Reading an antibody interface through its mutants

The starting design is an antibody Fv modelled against a putative restriction endonuclease domain-containing protein from Bacteroidota, where it sits across a helix and neighbouring strands. Nothing here is measured in a lab: the structures are predicted, and each effect is called from a computed score for the interface.

Target sequence, possibly one domain of the protein: MLPEGTLSEVINNVLYMSPAPNFELQRLLSRLFTIMNVYIMENNLGECVFAPVDVFLGDSSVVQPDIIFIANANTGIIKDGKVKGAPDLIVEVLSGNKKHDLQGKKNLYEASGVQEYFIIHPDSKDVITYYLSNNTFVLQESKKEKIKSKILRKTISFL

Starting design: VH: EVQLVQSGAEVKKPGSSVKVSCKASGGSISLPRVSWVRQAPGQGLEWMGGIYPALQHPNYAQKFQGRVTITADESTSTAYMELSSLRSEDTAVYYCARARFLADGTIKFSWGQGTLVTVSS VL: NFMLTQPHSVSESPGKTVTISCTRSSGSSGFSVVYWYQQRPGSAPTTVIYRDSQRPSGVPDRFSGSIDSSSNSASLTISGLKTEDEADYYCQSTDMDTDEEVFGGGTKLTVL

The two are predicted to dock like this:
Amino acid sequence: MLPEGTLSEVINNVLYMSPAPNFELQRLLSRLFTIMNVYIMENNLGECVFAPVDVFLGDSSVVQPDIIFIANANTGIIKDGKVKGAPDLIVEVLSGNKKHDLQGKKNLYEASGVQEYFIIHPDSKDVITYYLSNNTFVLQESKKEKIKSKILRKTISFL
Amino acid sequence: EVQLVQSGAEVKKPGSSVKVSCKASGGSISLPRVSWVRQAPGQGLEWMGGIYPALQHPNYAQKFQGRVTITADESTSTAYMELSSLRSEDTAVYYCARARFLADGTIKFSWGQGTLVTVSS
Amino acid sequence: NFMLTQPHSVSESPGKTVTISCTRSSGSSGFSVVYWYQQRPGSAPTTVIYRDSQRPSGVPDRFSGSIDSSSNSASLTISGLKTEDEADYYCQSTDMDTDEEVFGGGTKLTVL
Repeated sequence: MLPEGTLSEVINNVLYMSPAPNFELQRLLSRLFTIMNVYIMENNLGECVFAPVDVFLGDSSVVQPDIIFIANANTGIIKDGKVKGAPDLIVEVLSGNKKHDLQGKKNLYEASGVQEYFIIHPDSKDVITYYLSNNTFVLQESKKEKIKSKILRKTISFL
Repeated sequence: EVQLVQSGAEVKKPGSSVKVSCKASGGSISLPRVSWVRQAPGQGLEWMGGIYPALQHPNYAQKFQGRVTITADESTSTAYMELSSLRSEDTAVYYCARARFLADGTIKFSWGQGTLVTVSS
Repeated sequence: NFMLTQPHSVSESPGKTVTISCTRSSGSSGFSVVYWYQQRPGSAPTTVIYRDSQRPSGVPDRFSGSIDSSSNSASLTISGLKTEDEADYYCQSTDMDTDEEVFGGGTKLTVL
């Protein structure tokens, strides 16, 4: 549809275009990714990649999450160089270009079977955490500057 | 086989500082986390902190916060641990440790040989 | 405080099997991955188990690790004990609330 690498998402057949993130958001994501991926590789847990990467969720949605983790048991969703199915873990940094549809993404990831969803507020560094339980995201206690992951069995301190 | 080679033993006076080095042979320290662990005579292992060298991102045990500084120099493949305001109870062997990812997908774990720091008046 | 408790010592005869426990204190959410280290007298530690049950290259398969979430515990099991297995053994995990690494107190294994 659009060229690969395009900074855009389709959520329930609606196209959303994104400007490039600023340097500070990219710096935060780079630091977080490095810490997460070193741990994931050290323990041979699966695959961890960062945006831009197209993640196809059903027939009507393609998202570009900031960071995804795909557990070893779930790597079958990686097909033809694309992610066709729900990653086990998604991290997104909340930005102006994403704020208006935060609930829509939460609902999409929940319905798609994402196991853990983390949303980082870029200024306060508070982390909103959802764990999937009985097909429903259950909001957890907020953590500042930490990603507490049950499926990784690790708390990632990224600042 | 990757080795971590630490600096030699030191004798220090109370109130002074010590800086222990940990050099990786045969590879970069950039990707793996480097951890620092100490062992007082006759005691168990105690984690002091660690660093992600590519990020210069240290994390410290609360017990040592404010006295410990952990750094890394990627150009020399060397990590450092500096402990200030030394006390007699800081007498210990100080170890560095890390994991390295191999091309075949396996992991090697390395520990330095240890550095004895003796704090005496 | 997150703590890991190990028996102070264990002993067993050559050829037999020993299990060393590592019990997490209450009040922590989730049991992070567990590592096991062997330390012979006068030597640096070596890693014998990572990620609960994985053996690094060069570690004999008579070393095995496991976790039991229901009892908040991890175990190192050494079968076919040899005199060379006499050492101190430490478990290590991470406090999921603070991200600090915590060692158990250590277990001295004697092979009689």

Numbering is sequential along each chain. The heavy-chain loops CDR-H2 and CDR-H3 lie along the target's helix from Arg31 to Glu42. The light-chain loops meet the end of that helix around Asn43 and a positively charged patch formed by target Lys148, Arg153 and Lys154. Each mutant is built on the current lead and compared with it, beginning with this design.

1. Q: What happens on changing light-chain Asp97 to Ser and Thr98 to His? A: The predicted effect is strongly negative, and neither change is kept. In CDR-L3, Asp97 forms a salt bridge with target Lys148, while Thr98 only grazes target Lys146. The mutant cannot be placed reliably on the target. Losing the charge pair is a plausible cause, though the two changes are not separated.

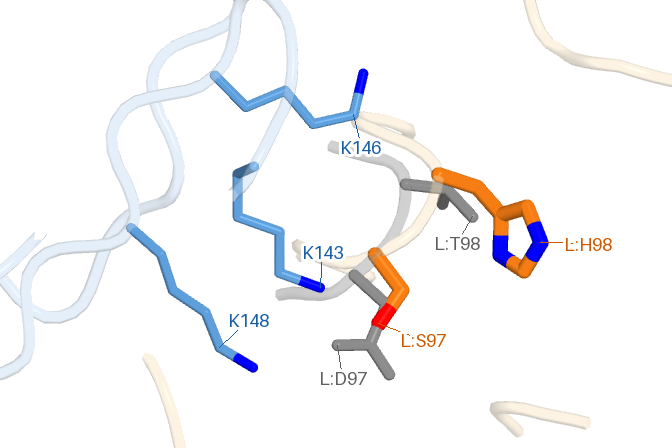
Light-chain Asp97 to Ser and Thr98 to His are overlaid on the earlier pose, with old side chains gray, new ones orange, and target Lys143, Lys146 and Lys148 blue. Only one of the repeated predictions is pictured each time, with dashes for its possible hydrogen bonds; a bond that most other predictions lack is treated as absent in the text.

2. Q: How does light-chain Thr94 to Met fare? A: It is inferior by the score, so threonine stays. This CDR-L3 residue makes only glancing contact with target Lys154, and the mutant's binding position is uncertain. The longer methionine may crowd the loop, but the contacts do not explain the result.

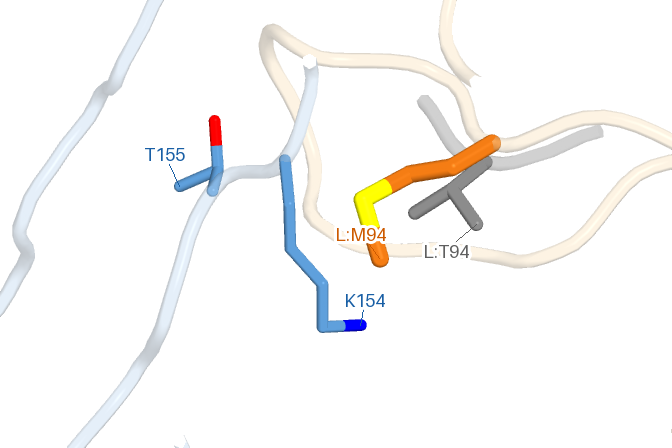
Light-chain Thr94 to Met is shown beside target Lys154 and Thr155.

3. Q: What about heavy-chain Leu55 to Tyr and His57 to Glu, with light-chain Asp99 to Asn? A: This mutant is predicted to bind far worse and is dropped. In CDR-H2, Leu55 rests against target Arg31, Thr34 and Ile35. His57 hydrogen-bonds to target Arg31 and the Ser157 backbone, and touches Ile35 and Leu159. Light-chain Asp99 engages target Lys154 and Ser157. With three well-connected residues replaced and no dependable model of the new interface, no single change can be blamed.

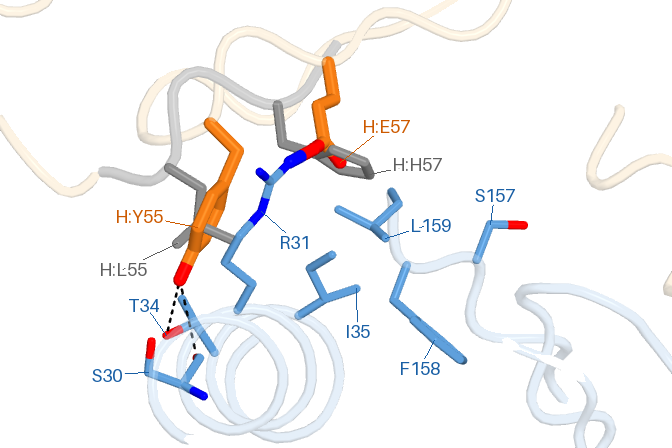
Heavy-chain Leu55 to Tyr and His57 to Glu appear with target Ser30, Arg31, Thr34, Ile35, Ser157, Phe158 and Leu159.

4. Q: What does light-chain Asp99 to Thr do alone? A: It is predicted to destabilize the complex, and the current lead stands. This CDR-L3 aspartate forms a salt bridge with target Lys154 and a hydrogen bond with Ser157. Threonine's contacts are uncertain. It is neutral and branches close to the backbone, so the cost could come from its shape as well as from the lost charge.

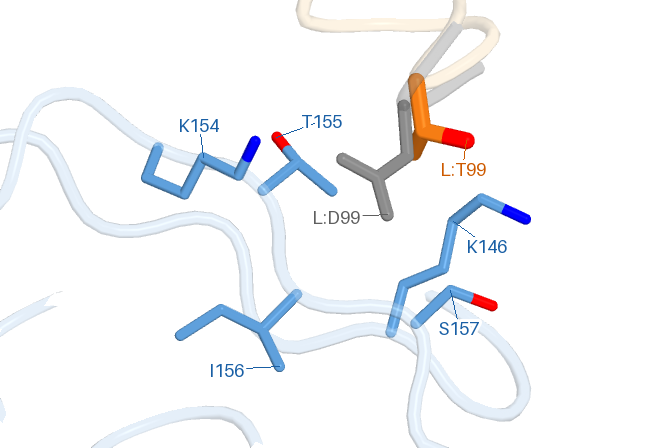
Light-chain Asp99 to Thr is drawn with target Lys146, Lys154, Thr155, Ile156 and Ser157.

5. Q: What follows from light-chain Ser29 to Ile? A: The predicted effect is about neutral, and serine is retained. In CDR-L1, a hydrogen bond to target Lys148 gives way to faint contact with Arg153. Nearby, light-chain Gly30 gains a hydrogen bond to target Arg153 as light-chain Phe31 and Ser32 each lose one, and Phe31 settles against target Lys148 and Lys150. The gains and losses seem to cancel.

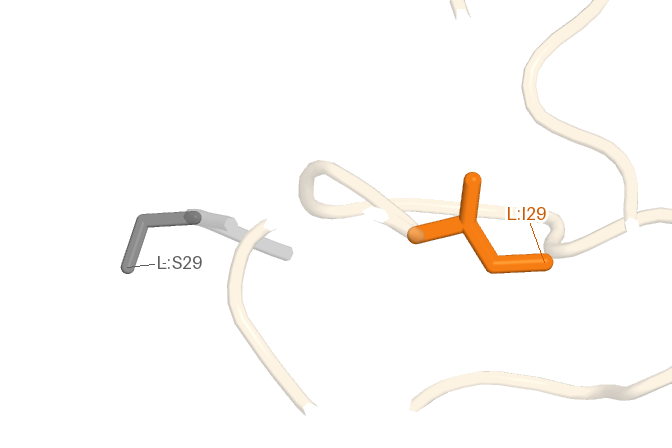
Light-chain Ser29 to Ile is shown with the old binder overlaid on the new pose and no target residue near enough to draw.

6. Q: How does light-chain Arg51 to Lys compare? A: It is superior by the score and becomes the current lead. In CDR-L2, arginine lies against target Asn43 and Leu45. Lysine still touches Asn43 and adds a hydrogen bond to its backbone. Helix ends often expose carbonyl oxygens, and lysine's compact charged tip may suit this one better than arginine's broad, flat group.

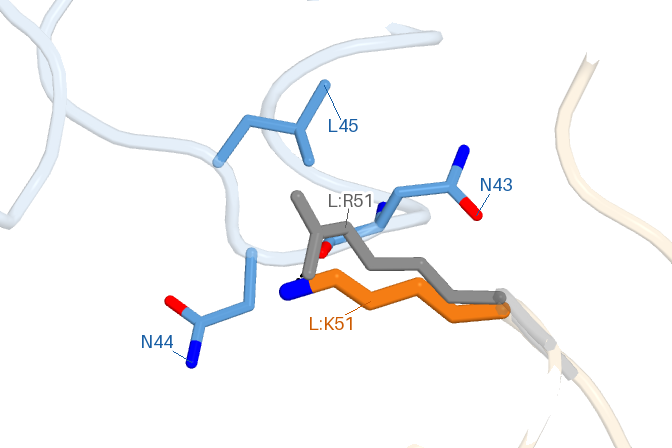
Light-chain Arg51 to Lys appears beside target Asn43, Asn44 and Leu45.

7. Q: What is the effect of light-chain Tyr35 to Ser? A: Predicted binding is far worse, so tyrosine remains. From CDR-L1 it hydrogen-bonds to target Asn43. The mutant has no trustworthy placement, but serine probably holds its hydroxyl too close to the backbone to span the same gap.

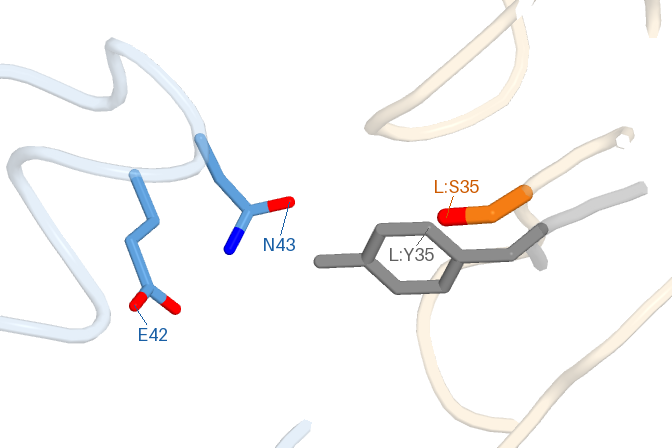
Light-chain Tyr35 to Ser is shown with target Glu42 and Asn43.

8. Q: And light-chain Val33 to Leu? A: The predicted effect is positive, making this the current lead. Valine in this CDR-L1 position touches only target Tyr39, whereas leucine also reaches Asn43 and Arg153. Light-chain Lys51 gains a hydrogen bond to the backbone of target Asn44 as well. The extra carbon likely fills space between the target's helix and strand.

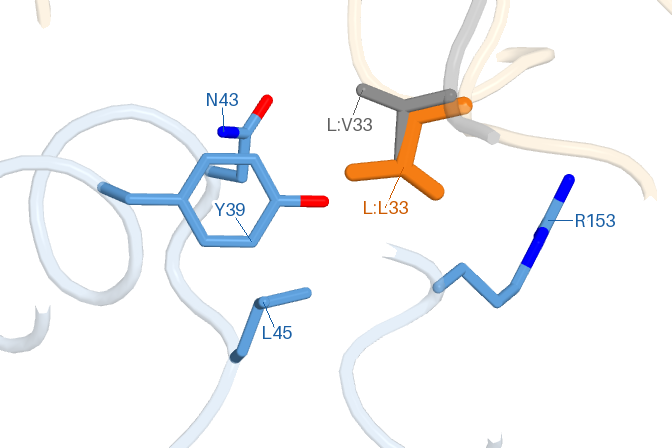
Light-chain Val33 to Leu is drawn among target Tyr39, Asn43, Leu45 and Arg153.

9. Q: What comes of pairing light-chain Leu33 to Asp with Met96 to Tyr? A: The pair is predicted to destabilize the complex greatly and is set aside. Leu33 supplies the packing just described. Met96, in CDR-L3, lies across target Lys148, Arg153 and Lys154, with its backbone hydrogen-bonded to Thr155. The new arrangement is unresolved. A partly buried charge, a rigid ring replacing a flexible chain, or both could be responsible.

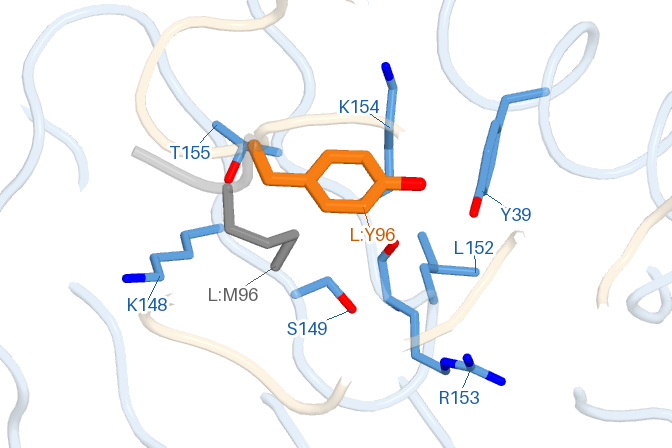
Light-chain Met96 to Tyr is overlaid on the earlier pose with target Tyr39, Lys148, Ser149, Leu152, Arg153, Lys154 and Thr155.

10. Q: Where does light-chain Asp52 to Pro rank? A: It is far inferior by the score, and aspartate stays. This CDR-L2 residue forms a salt bridge with target Arg153. Proline cannot supply that charge and also constrains the backbone. Either could matter, as the prediction offers no reliable view of the mutant complex.

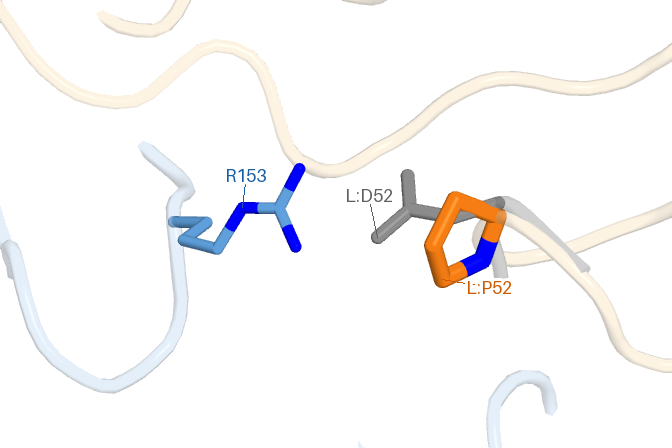
Light-chain Asp52 to Pro is overlaid on the earlier pose beside target Arg153.

11. Q: What happens with light-chain Leu33 to Ile? A: Predicted binding is essentially unchanged, so leucine carries on. Isoleucine keeps the contacts with target Asn43 and Arg153 but loses its packing against Tyr39. Taken with the valine result, this suggests that hydrophobic size matters more here than exact branching.

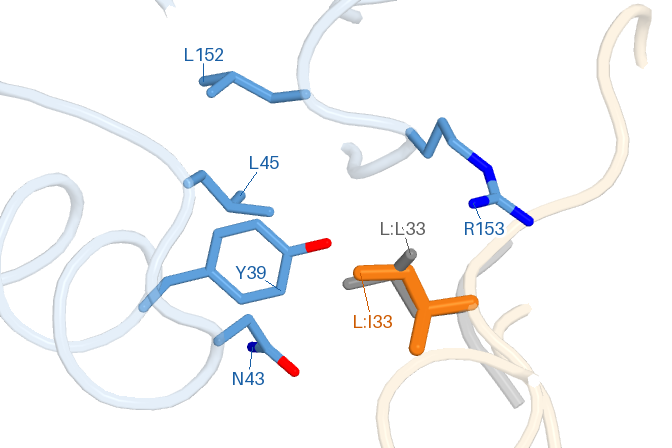
Light-chain Leu33 to Ile appears with target Tyr39, Asn43, Leu45, Leu152 and Arg153.

12. Q: How does light-chain Lys51 to His turn out? A: The predicted effect is sharply negative, and lysine is kept. It hydrogen-bonds to the backbone of target Asn44 and leans on Leu45. Histidine's contacts cannot be read with confidence. Being shorter, stiffer and mostly uncharged, it may fail to reach the backbone at the helix end.

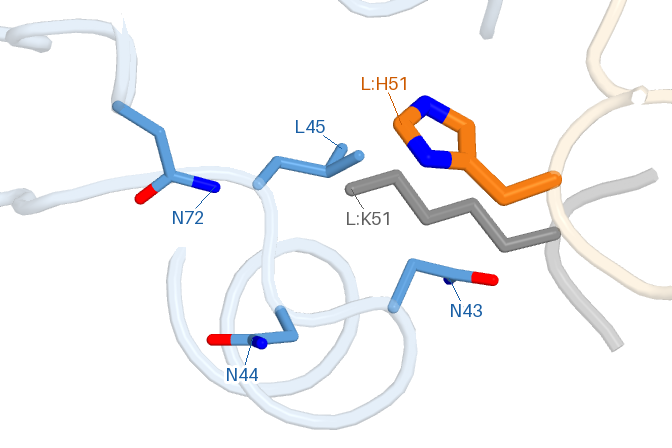
Light-chain Lys51 to His is shown near target Asn43, Asn44, Leu45 and Asn72.

13. Q: What about heavy-chain Tyr52 to Asn? A: This mutant is predicted to bind much worse and is not adopted. The CDR-H2 tyrosine covers target Ile35 and Val38, a hydrophobic stretch of the helix. No clear binding position emerges for the mutant, but a small polar amide would probably cover that surface poorly.

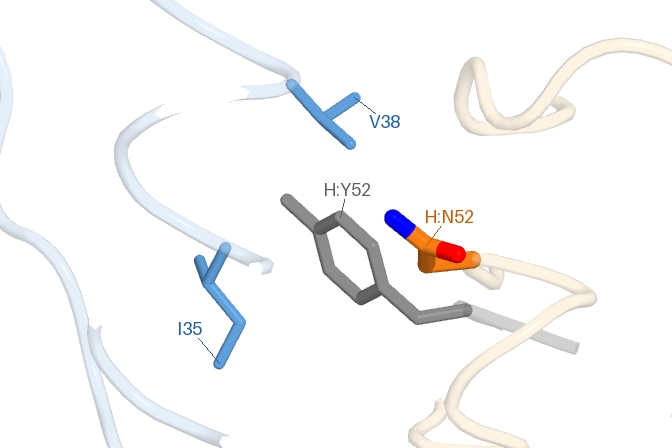
Heavy-chain Tyr52 to Asn is drawn with target Ile35 and Val38.

14. Q: What results from heavy-chain Pro32 to Ser with light-chain Phe31 to Glu? A: Together they are predicted to stabilize the complex, and both enter the current lead. In CDR-H1, serine only skims target Val38 and Glu42, as proline does. In CDR-L1, a backbone hydrogen bond to target Arg153 passes from position 31 to Gly30, and Glu31 itself makes little contact. Light-chain Glu101 gains a salt bridge with target Lys154. Loop adjustment or added negative charge near the basic patch may help, but neither change is tested alone.

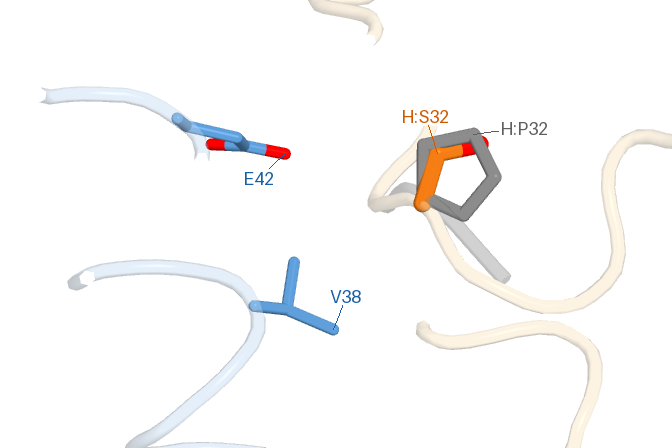
Heavy-chain Pro32 to Ser appears beside target Val38 and Glu42.

15. Q: How do heavy-chain Phe101 to Ile and light-chain Ser32 to Ala fare together? A: They are about level with the current lead by the score, and neither is kept. In CDR-H3, isoleucine rests on target Met41 just as phenylalanine does. In CDR-L1, alanine preserves the hydrogen bond to target Arg153, which comes from the loop's backbone. Those retained contacts plausibly explain the tie.

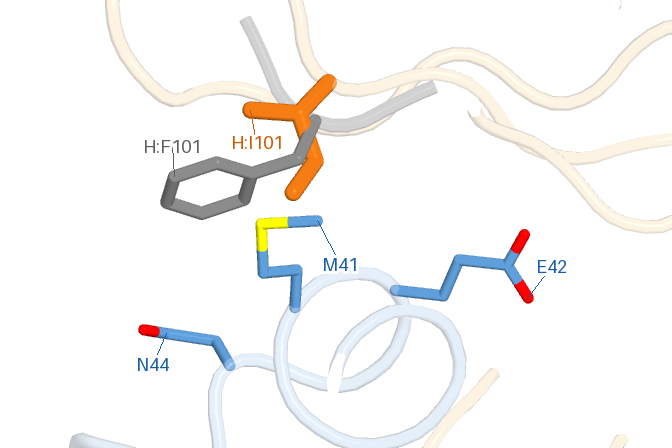
Heavy-chain Phe101 to Ile is shown with target Met41, Glu42 and Asn44.

16. Q: What do heavy-chain Leu55 to Val and Phe101 to Gln do alongside light-chain Asp99 to Asn? A: The mutant is predicted to bind better and becomes the current lead. Val55 keeps the packing on target Arg31, Thr34 and Ile35, and its backbone now hydrogen-bonds to Arg31. Gln101 still touches target Met41, and adds a hydrogen bond to Asn44 that a phenyl ring cannot offer. Asn99 gives up the salt bridge to target Lys154 and the hydrogen bonds to Ser157, bonding instead to the Thr155 backbone. The new bonds may outweigh those losses, though each change's share is unknown. Asn99 also occurs in mutant 3, so a change from an inferior combination can be tolerated in another setting.

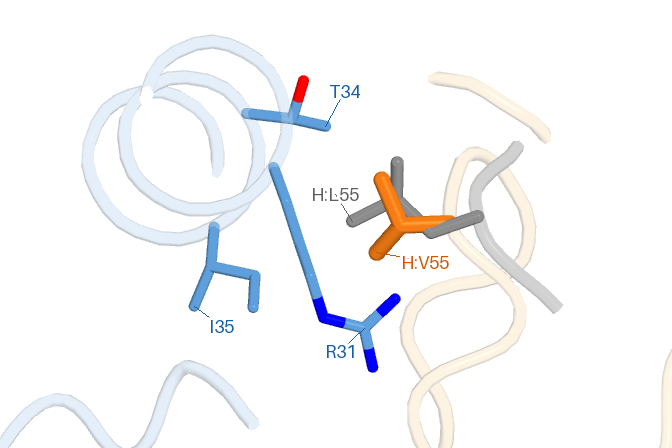
Heavy-chain Leu55 to Val is drawn with target Arg31, Thr34 and Ile35.

17. Q: What is the effect of light-chain Ser32 to Tyr? A: The predicted effect is negative, so serine remains. Its backbone hydrogen bond to target Arg153 is lost, leaving only a slight touch. Light-chain Lys51 and Asn99 also lose hydrogen bonds to the backbones of target Asn43 and Thr155, respectively. Since alanine is tolerated here, the bulky ring probably nudges the light chain out of position.

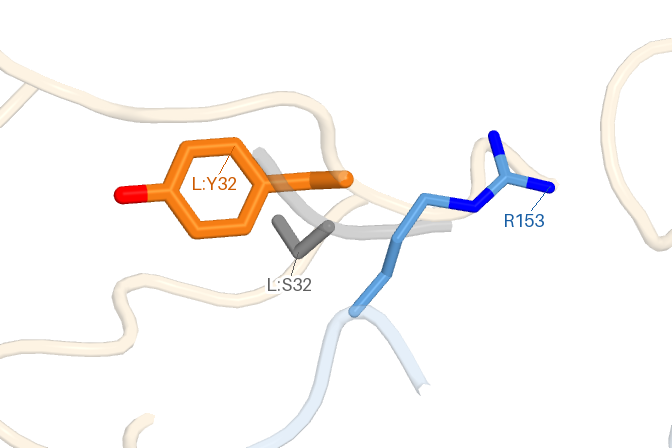
Light-chain Ser32 to Tyr appears next to target Arg153.

The best design overall is mutant 16, which is far superior to the start by the score and has a confidently predicted interface. It carries heavy-chain Pro32 to Ser, Leu55 to Val and Phe101 to Gln, plus light-chain Phe31 to Glu, Val33 to Leu, Arg51 to Lys and Asp99 to Asn.

Final design: VH: EVQLVQSGAEVKKPGSSVKVSCKASGGSISLSRVSWVRQAPGQGLEWMGGIYPAVQHPNYAQKFQGRVTITADESTSTAYMELSSLRSEDTAVYYCARARQLADGTIKFSWGQGTLVTVSS VL: NFMLTQPHSVSESPGKTVTISCTRSSGSSGESLVYWYQQRPGSAPTTVIYKDSQRPSGVPDRFSGSIDSSSNSASLTISGLKTEDEADYYCQSTDMDTNEEVFGGGTKLTVL

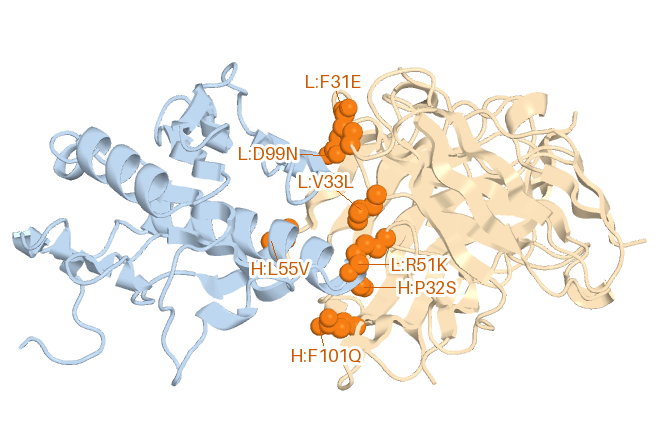
The whole final complex is shown with the target pale blue, the binder pale orange and the side chains that differ from the start as orange spheres.

Along the target's helix, the predictions favor hydrophobic cover edged with hydrogen bonds. Heavy-chain Tyr52 supplies a ring over target Ile35 and Val38, while heavy-chain Val55 and His57 meet target Arg31 and heavy-chain Gln101 spans target Met41 and Asn44, although those three are tested only in combinations. At the helix end, single changes support light-chain Tyr35 as a long hydrogen-bonding partner for target Asn43, lysine at light-chain 51 for the target's backbone, and leucine or isoleucine at light-chain 33.

Facing the target's basic patch, the predictions favor keeping acidic light-chain Asp52, Asp97 and Glu101, flexible light-chain Met96, and a small residue at light-chain 32; among the acids, only Asp52 is tested alone. They argue against shrinking either contact tyrosine to a small polar residue and, in the light chain, against histidine at 51, proline at 52, methionine at 94, threonine at 99 and a bulky ring at 32.